# Nanobody mutations against a Saccostrea cucullata type-2 ice-structuring protein-like target

Target sequence: IIFSVTELSSWKVFGKSQYLHIKKEIKWLDAQIECQNLGAKLAEIETLEENIFLKNITRKSNNGNTIIGGTDAFSQNRWRWSTTFKPITFSDWAPNKPDASGGDECLCLTADYDMAWDDWDCDSNQASFMCERIIV

Starting nanobody (VHH) sequence: QVQLQESGGGLVQPGGSLRLSCAASGDILSDYNMGWYRQSPGKQRELVATITSDGTALHVYSVKGRFTISRENAKNAWYLQMNSLKPEDTGVYYCHAIKEGVPASWGQGTQVTVSS

This is the structural model for those sequences.
């Protein structure tokens, strides 16, 4: 019961979802697994309003690079959300991104461009991450 | 919570084939997305393939054309057919079941070793 109250106060609500920024810096796939183990997913950003909301969460937290749930690992240059597998339609790519070079198959919010989107090497880069969970 | 058990791993020469199976107990997995992941020694787990609840199969680029994920809902089972195996495919293979709002389920892993 205390877990439930503490967990709810840590998660931030937007629309039908709640979000948790986890400051532990790990690789993209480990971040996805950690969100999934919480019954959540790496955040999947479908709207401008959601994007602004998540930027604000990161600013109030560590204002650092933040992993979210996009990938093109299944078909190069065709970005999908990694849990729902929907094609990514709304985007907020940093200038000249994605650059489509091999090995950069994972999506991150980059502090260098005020949390605009950057394609990252899934295996070598580490960052904080954003979990999203539907409110049931 | 669903319990998952992998089988079908083993030692195989390059160019060989293996078929991994994942058997589930507990809930019927028809509304879960199912994935196969692998972990090489000293590395983190990586995604290999996923099959959605509606049956859409997706494979990461490095295994596309060689591996095929499939599901058999009537048997509560999922499979990974692995052809044209390479030494780089060596690792422990885990099946993984996810449904939003439910903590993920993982199998214990099955060893695949590809060596000459």
């Amino acid at each position: 019961i205390i877990f439930s109250v503490t967990e709810l106060s840590s998660w931030k609500v937007f629309g039908k979802s709640q979000y948790l920024h986890i400051k532990k810096e790990i690789k993209w796939l480990d971040a996805q697994i950690e969100c999934q183990n919480l019954g959540a997913k790496l955040a999947e950003i479908e709207t401008l309003e959601e994007n602004i909301f998540l930027k604000n969460i990161t600013r109030k937290s560590n204002n650092g690079n933040t992993i979210i749930g996009g990938t093109d690992a299944f078909s190069q240059n065709r970005w999908r959300w990694s849990t729902t597998f929907k094609p990514i339609t709304f985007s907020d790519w940093a200038p000249n991104k994605p650059d489509a070079s091999g090995g950069d198959e994972c999506l991150c919010l980059t502090a260098d461009y005020d949390m605009a989107w950057d394609d990252w090497d899934c295996d070598s880069n580490q960052a904080s991450f954003m979990c999203e969970r539907i409110i049931v | 919570q669903v319990q998952l058990q992998e089988s079908g791993g083993g030692l195989v020469q390059p160019g060989g084939s293996l078929r991994l199976s994942c058997a589930a107990s507990g809930d019927i997995l028809s509304d879960y997305n199912m994935g196969w992941y692998r972990q090489s020694p000293g590395k983190q787990r990586e995604l290999v393939a996923t099959i959605t609840s509606d049956g859409t199969a997706l494979h990461v680029y490095s295994v596309k054309g060689r591996f095929t994920i499939s599901r058999e809902n009537a048997k509560n089972a999922w499979y990974l057919q692995m052809n044209s195996l390479k030494p780089e495919d060596t690792g422990v293979y885990y099946c993984h079941a996810i449904k939003e709002g439910v903590p993920a389920s993982w199998g214990q892993g099955t060893q695949v070793t590809v060596s000459s």

The site on this type-2 ice-structuring protein-like target had two main parts. The binder's CDR3 lay against target helix residue Gln36 and nearby Gly39, Lys41 and Ile134, while CDR2 met target loop residues Phe74 and Phe85. The binder's framework touched both the helix and the loops. Numbering is sequential along each chain and follows no antibody scheme.

All structures here were predicted, and the binding outcomes were computed from their interfaces rather than measured.

## Ile98Phe

Ile98Phe, in CDR3, was predicted to be strongly beneficial relative to the starting design. Isoleucine had rested against target Gln36 alone, whereas phenylalanine also reached Gly39, Ala40 and Thr83. The broad ring probably filled space between the target's helix and loops. This variant became the running best.

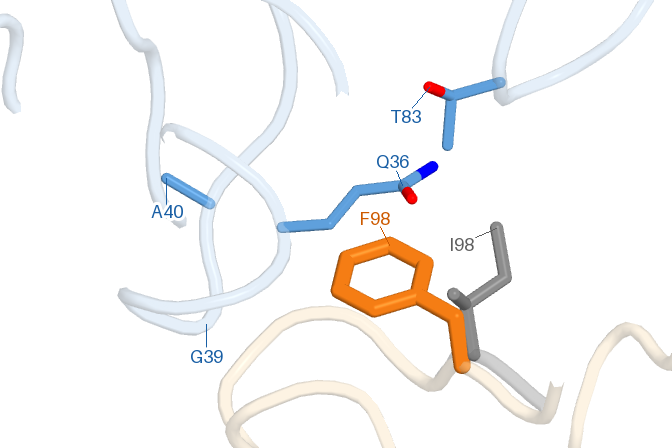
Ile98Phe with target Gln36, Gly39, Ala40 and Thr83, showing the old side chain in gray, the new one in orange and target residues in blue. The close-ups each come from a single predicted structure, whose polar contacts are dashed; some don't hold up in repeat predictions, and the text doesn't count them.

## Phe98Ser

Phe98Ser was predicted to be strongly deleterious. Serine held none of the ring's contacts with target Gln36, Gly39, Ala40 and Thr83, presumably being too short to span the gap. New framework hydrogen bonds, from binder Tyr37 to target Gln36 and binder Gln44 to target Asp30, did not compensate.

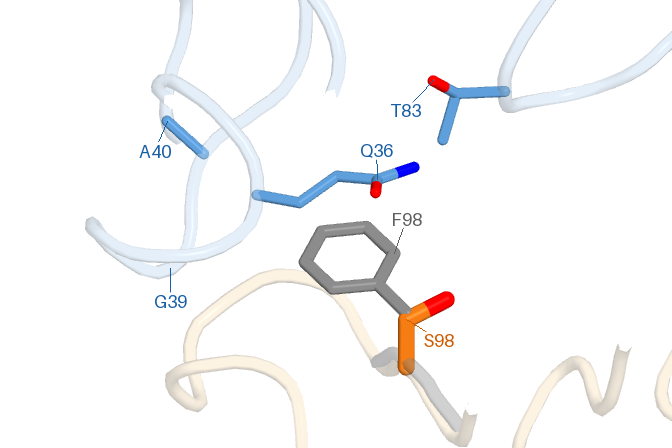
Phe98Ser with target Gln36, Gly39, Ala40 and Thr83.

## Gly101Lys

The prediction for Gly101Lys, also in CDR3, was deleterious. Lysine preserved glycine's backbone hydrogen bond with target Gly39, and additionally touched target Val136 and bonded to its backbone. These added contacts do not explain the decline.

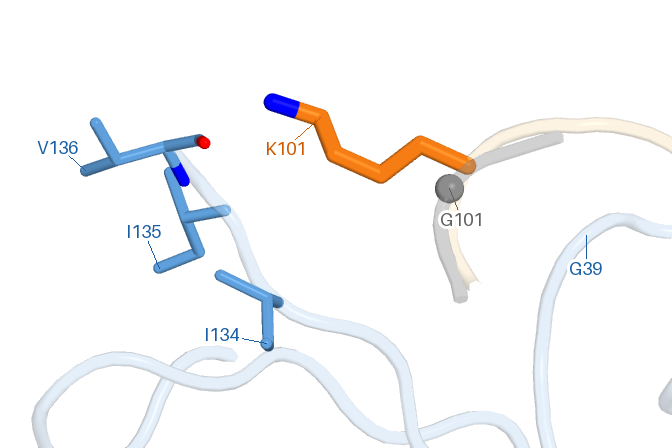
Gly101Lys beside target Gly39, Ile134, Ile135 and Val136.

## Phe98Gln

Phe98Gln was computed to be deleterious. Glutamine only grazed target Gln36 and Thr83 and no longer reached Gly39 or Ala40. A flexible polar chain seemed a poor substitute for the flat, rigid surface of the ring.

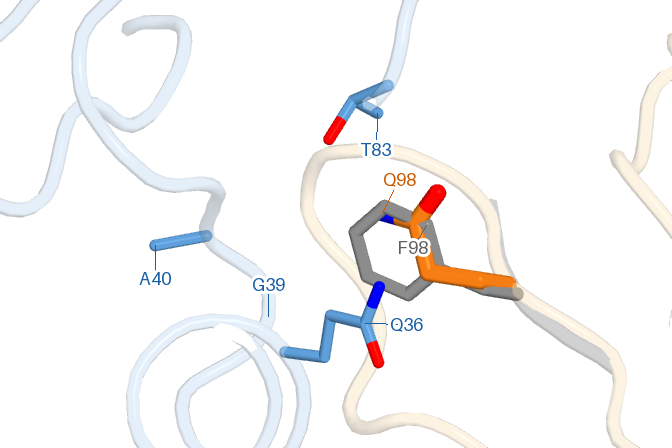
Phe98Gln among target Gln36, Gly39, Ala40 and Thr83.

## Ala104Tyr

A strongly deleterious effect was predicted for Ala104Tyr in CDR3. Tyrosine still lay against target Gln36, but alanine's backbone hydrogen bond with that residue disappeared. Binder Phe98 also lost target Gly39, and binder Trp106 lost a hydrogen bond to target Asn37. The bulky side chain may have pushed CDR3 away from the helix.

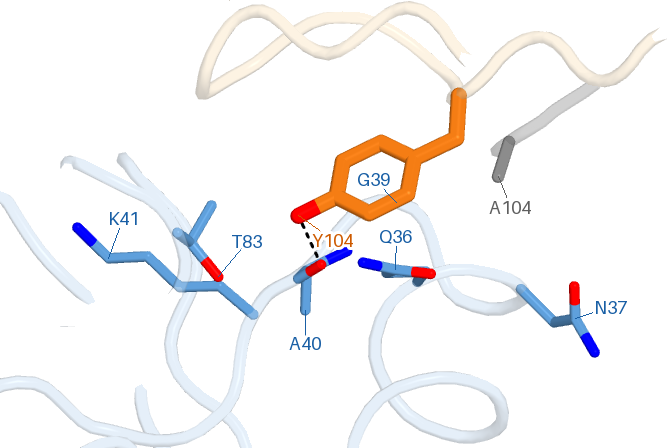
Ala104Tyr with target residues including Gln36, Asn37 and Gly39.

## Leu58Ile/Phe98Ile

Together, Leu58Ile/Phe98Ile were predicted to be deleterious. In CDR2, Ile58 touched target Phe74 and Phe85 just as leucine had, while binder position 98 fell back to contacting only target Gln36. Undoing the first mutation plausibly accounted for the loss, although Leu58Ile was not tested alone on the running best.

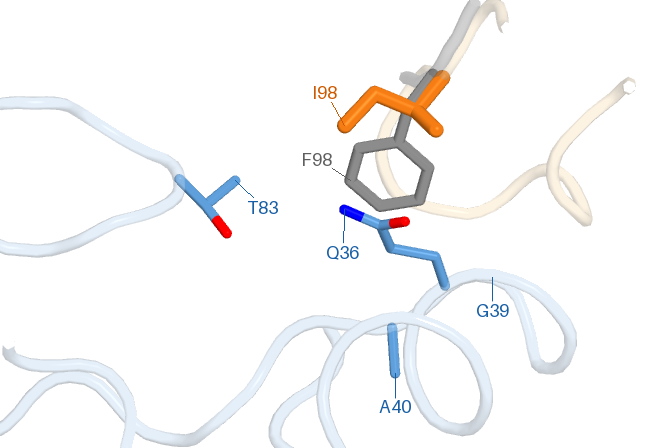
Phe98Ile with target Gln36, Gly39, Ala40 and Thr83.

## Val102Leu/Pro103Ser

The CDR3 pair Val102Leu/Pro103Ser came out as deleterious in the prediction. Leucine, like valine, only skimmed target Gln36 and Gly39, and serine replaced proline's faint contacts with a hydrogen bond to the target Asn37 backbone. However, binder Phe98 lost target Ala40, and binder Trp106 lost its bond to Asn37. The loop may have shifted, but neither mutation could be singled out.

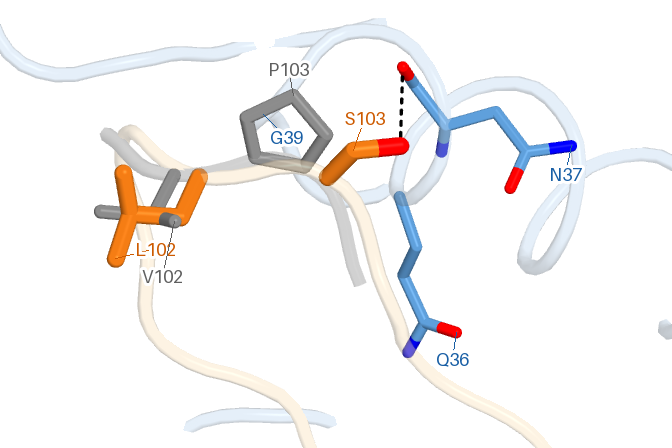
Val102Leu/Pro103Ser near target Gln36, Asn37 and Gly39.

## Thr52Asn

In CDR2, Thr52Asn was predicted to be beneficial. Asparagine lay against target Phe85, as threonine had. The gains appeared nearby, where binder Thr56 met Phe85 and binder Leu58 reached target Arg80, suggesting that CDR2 had settled more closely onto this surface. The running best now carried Thr52Asn/Ile98Phe.

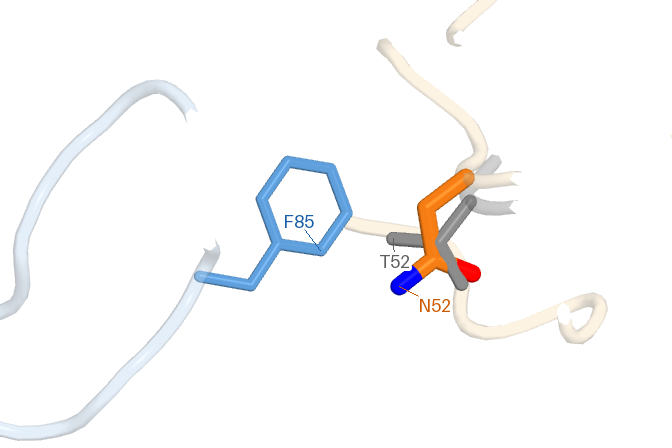
Thr52Asn beside target Phe85.

## Pro103Glu/Ala104Gly

Pro103Glu/Ala104Gly was predicted to be strongly deleterious. Glutamate made firmer contact with target Asn37 than proline had. Glycine kept the backbone hydrogen bond with target Gln36 but gave up alanine's packing there, and binder Phe98 lost target Gly39 and Ala40. Removing a proline while adding a glycine could have loosened CDR3, although their separate effects were unknown.

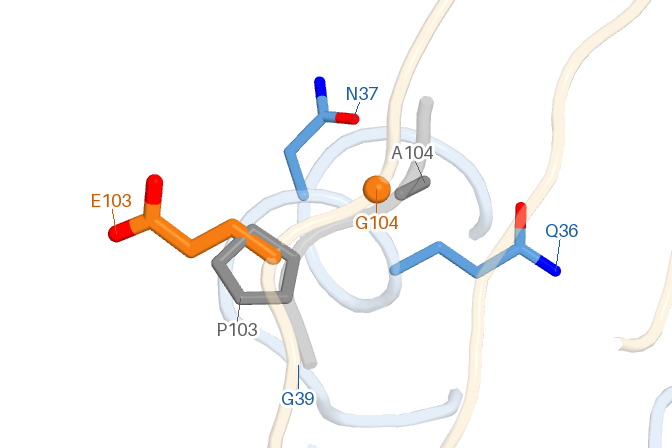
Pro103Glu/Ala104Gly with target Gln36, Asn37 and Gly39.

## Thr50Gln/Ala104Ser

The predicted effect of Thr50Gln/Ala104Ser was beneficial. In CDR2, the longer glutamine retained threonine's contact with target Phe85 and added hydrogen bonds to the backbone of target Ser82 and Thr83. Serine preserved alanine's interactions with target Gln36 and bonded to both the backbone and side chain of target Asn37.

Meanwhile, binder Asn52 replaced binder Asn33 as a partner for the Thr83 backbone, and binder Phe98 lost target Gly39 and Ala40. The new polar contacts probably outweighed the losses, though credit could not be divided between the mutations. Both joined the running best.

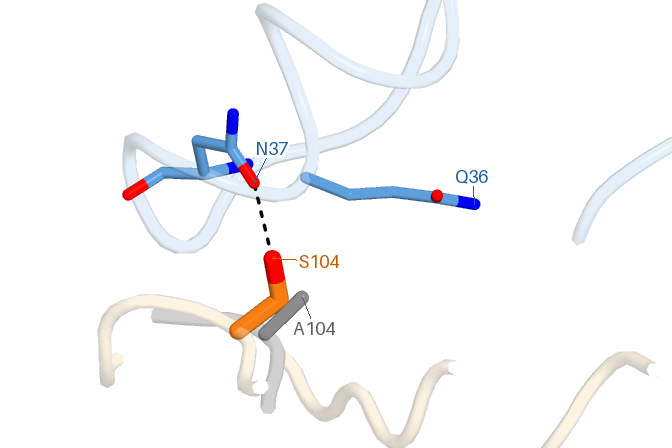
Ala104Ser beside target Gln36 and Asn37.

## Gly101Gln/Pro103Arg

Gly101Gln/Pro103Arg was predicted to be neutral and was not carried forward. Glutamine kept the backbone bond with target Gly39, bonded to the target Ile134 backbone and touched Val136, while arginine leaned on target Asn37. Binder Glu100 stopped packing against target Lys41, so gains and losses may have cancelled.

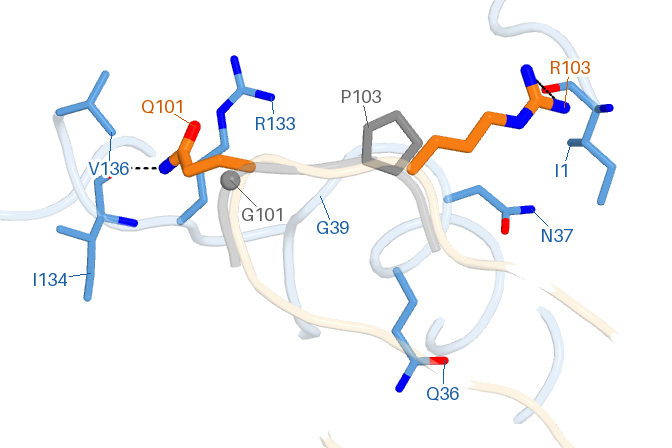
Gly101Gln/Pro103Arg with target residues including Asn37, Gly39, Ile134 and Val136.

## Phe98His/Pro103Leu

For Phe98His/Pro103Leu, the prediction was strongly deleterious. Histidine maintained contact with target Gln36, and leucine found target Ile1 and Leu38. Yet binder Gln50 and Asn52 lost their hydrogen bonds to the target's Ser82–Thr83 backbone. One or both CDR3 mutations therefore seemed to disturb how CDR2 sat.

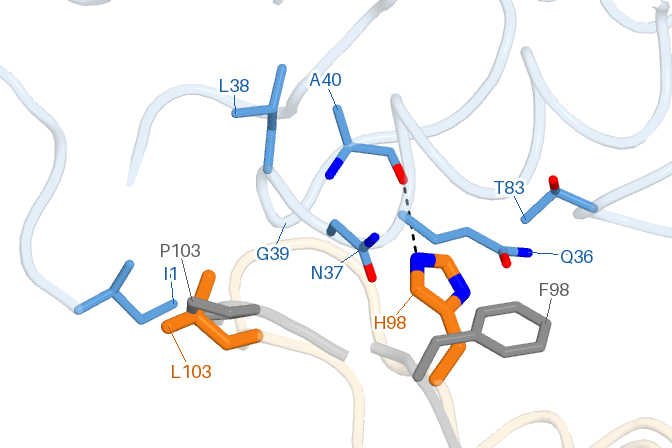
Phe98His/Pro103Leu with target residues including Ile1, Gln36, Leu38 and Thr83.

## Ala57Glu

Ala57Glu, in CDR2, was computed to be strongly deleterious. Neither side chain did more than brush target Phe85. Nevertheless, binder Gln50 lost its bonds to the target backbone, and binder Lys64 lost its bond to target Ser75, even as binder Tyr61 gained contacts with target Phe74 and Ser75. The larger, charged residue may have acted indirectly by repositioning its neighbours.

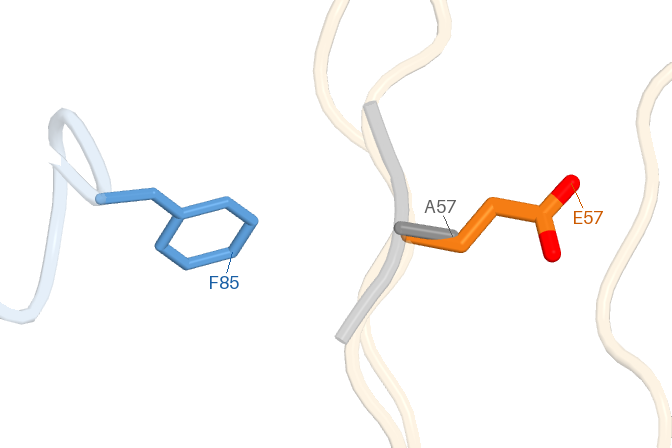
Ala57Glu near target Phe85.

## Phe98Ser with Gln50, Asn52 and Ser104 present

On this running best, Phe98Ser was again predicted to be strongly deleterious. Contact with target Gln36 became marginal, and binder Gln50 and Asn52 lost their bonds to the target backbone, although binder Asn33 regained its bond to target Thr83. This suggested that the ring helped hold CDR2 in position on the target.

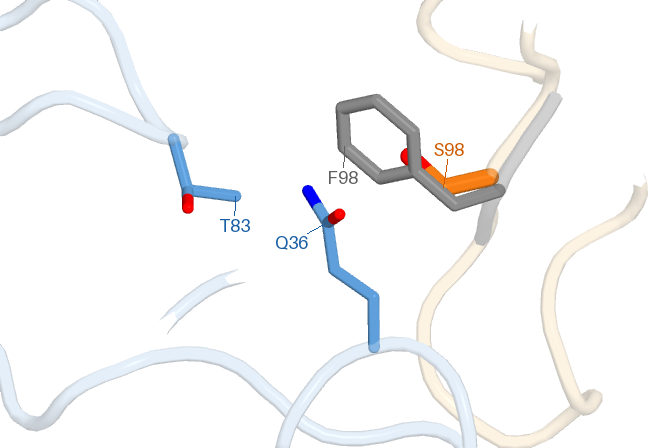
Phe98Ser with target Gln36 and Thr83.

## Pro103Ala

Pro103Ala was neutral in the prediction, leaving the running best unchanged. Alanine, like proline, made only glancing contact with target Gln36, Asn37 and Gly39. The proline ring itself appeared dispensable here.

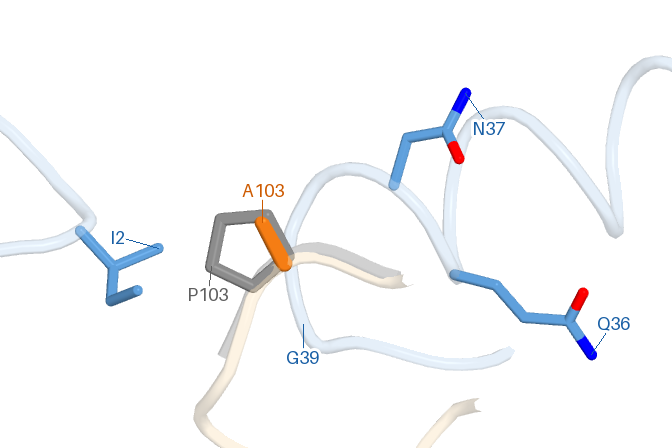
Pro103Ala near target Ile2, Gln36, Asn37 and Gly39.

## Phe98Thr

A deleterious effect was predicted for Phe98Thr. Threonine still touched target Gln36, but the bonds from binder Gln50 and Asn52 to the target backbone gave way to one from binder Asn33 to target Thr83. Contact with Gln36 alone was apparently not enough to replace phenylalanine.

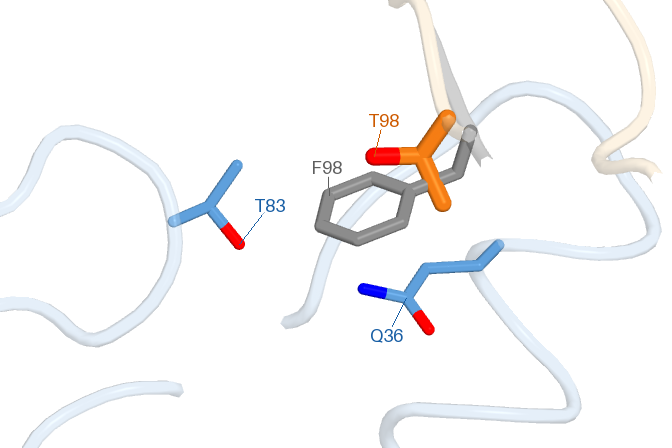
Phe98Thr with target Gln36 and Thr83.

## Phe98Ile

Restoring the starting residue with Phe98Ile was predicted to be strongly deleterious. Isoleucine stayed against target Gln36, while binder Gln50 and Asn52 both lost their bonds to the target Thr83 backbone. Since isoleucine is also hydrophobic, phenylalanine's advantage probably depended on its size and shape.

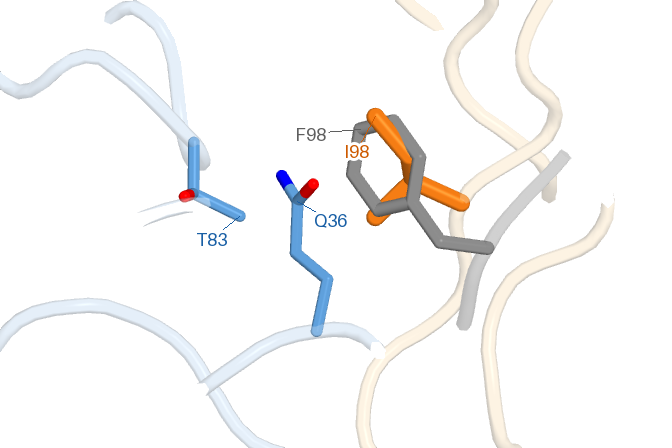
Phe98Ile beside target Gln36 and Thr83.

## Leu58Trp

Leu58Trp was predicted to be deleterious. Tryptophan retained leucine's contacts with target Phe74 and Phe85 but not Arg80. Binder Gln50 and Asn52 both came away from Phe85, and Gln50 lost its bond to the target Ser82 backbone. The large indole may have crowded the other CDR2 residues sharing this patch.

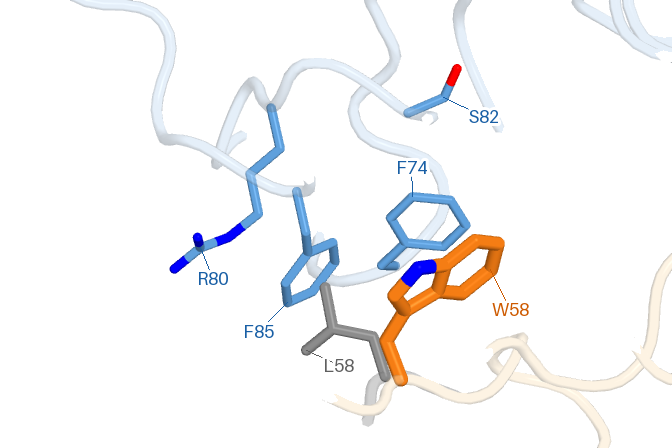
Leu58Trp among target Phe74, Arg80, Ser82 and Phe85.

## Thr50Gln/Thr52Asn/Ile98Phe/Ala104Ser

The overall best design carried Thr50Gln/Thr52Asn/Ile98Phe/Ala104Ser. Together these mutations were predicted to be strongly beneficial relative to the start, and the interface was modelled with confidence.

Final sequence: QVQLQESGGGLVQPGGSLRLSCAASGDILSDYNMGWYRQSPGKQRELVAQINSDGTALHVYSVKGRFTISRENAKNAWYLQMNSLKPEDTGVYYCHAFKEGVPSSWGQGTQVTVSS

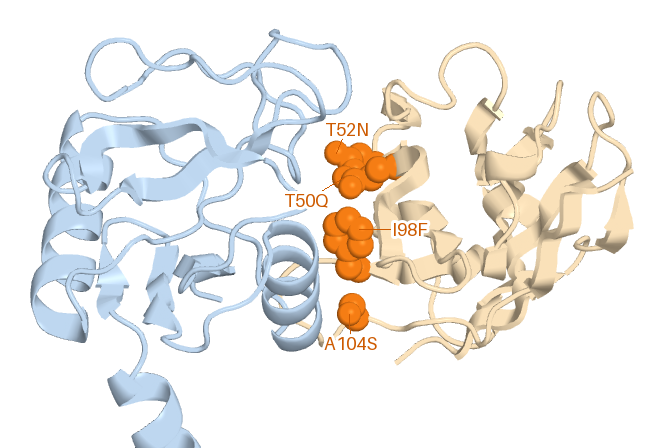
The whole final complex, with the target in pale blue, the binder in pale orange and side chains that differ from the start as orange spheres.

## What the target wants from a binder

The predictions most clearly favored phenylalanine at binder position 98, against target Gln36. Serine, threonine, glutamine and isoleucine all fared worse, as did histidine within a double mutation.

In CDR2, they favored amide side chains at positions 50 and 52, which lay on target Phe85 while bonding to the nearby backbone, and leucine at 58, spanning target Phe74, Arg80 and Phe85. At binder position 104, a small alanine or serine allowed both packing and backbone bonding with target Gln36. Gln50 and Ser104 were supported only as a pair.

The modelled interface also retained binder Glu100's salt bridge to target Lys41, binder Gly101's backbone bond with target Gly39, and hydrophobic framework contacts with target Leu29, Ile33 and Phe74. Binder position 103 tolerated alanine.

The predictions argued against tyrosine at binder position 104, tryptophan at 58, glutamate at 57 and lysine at 101. Extra contacts at the edge of the site brought no predicted gain, and the favored design kept CDR3 against the helix while CDR2 stayed bonded to the target's Ser82–Thr83 backbone.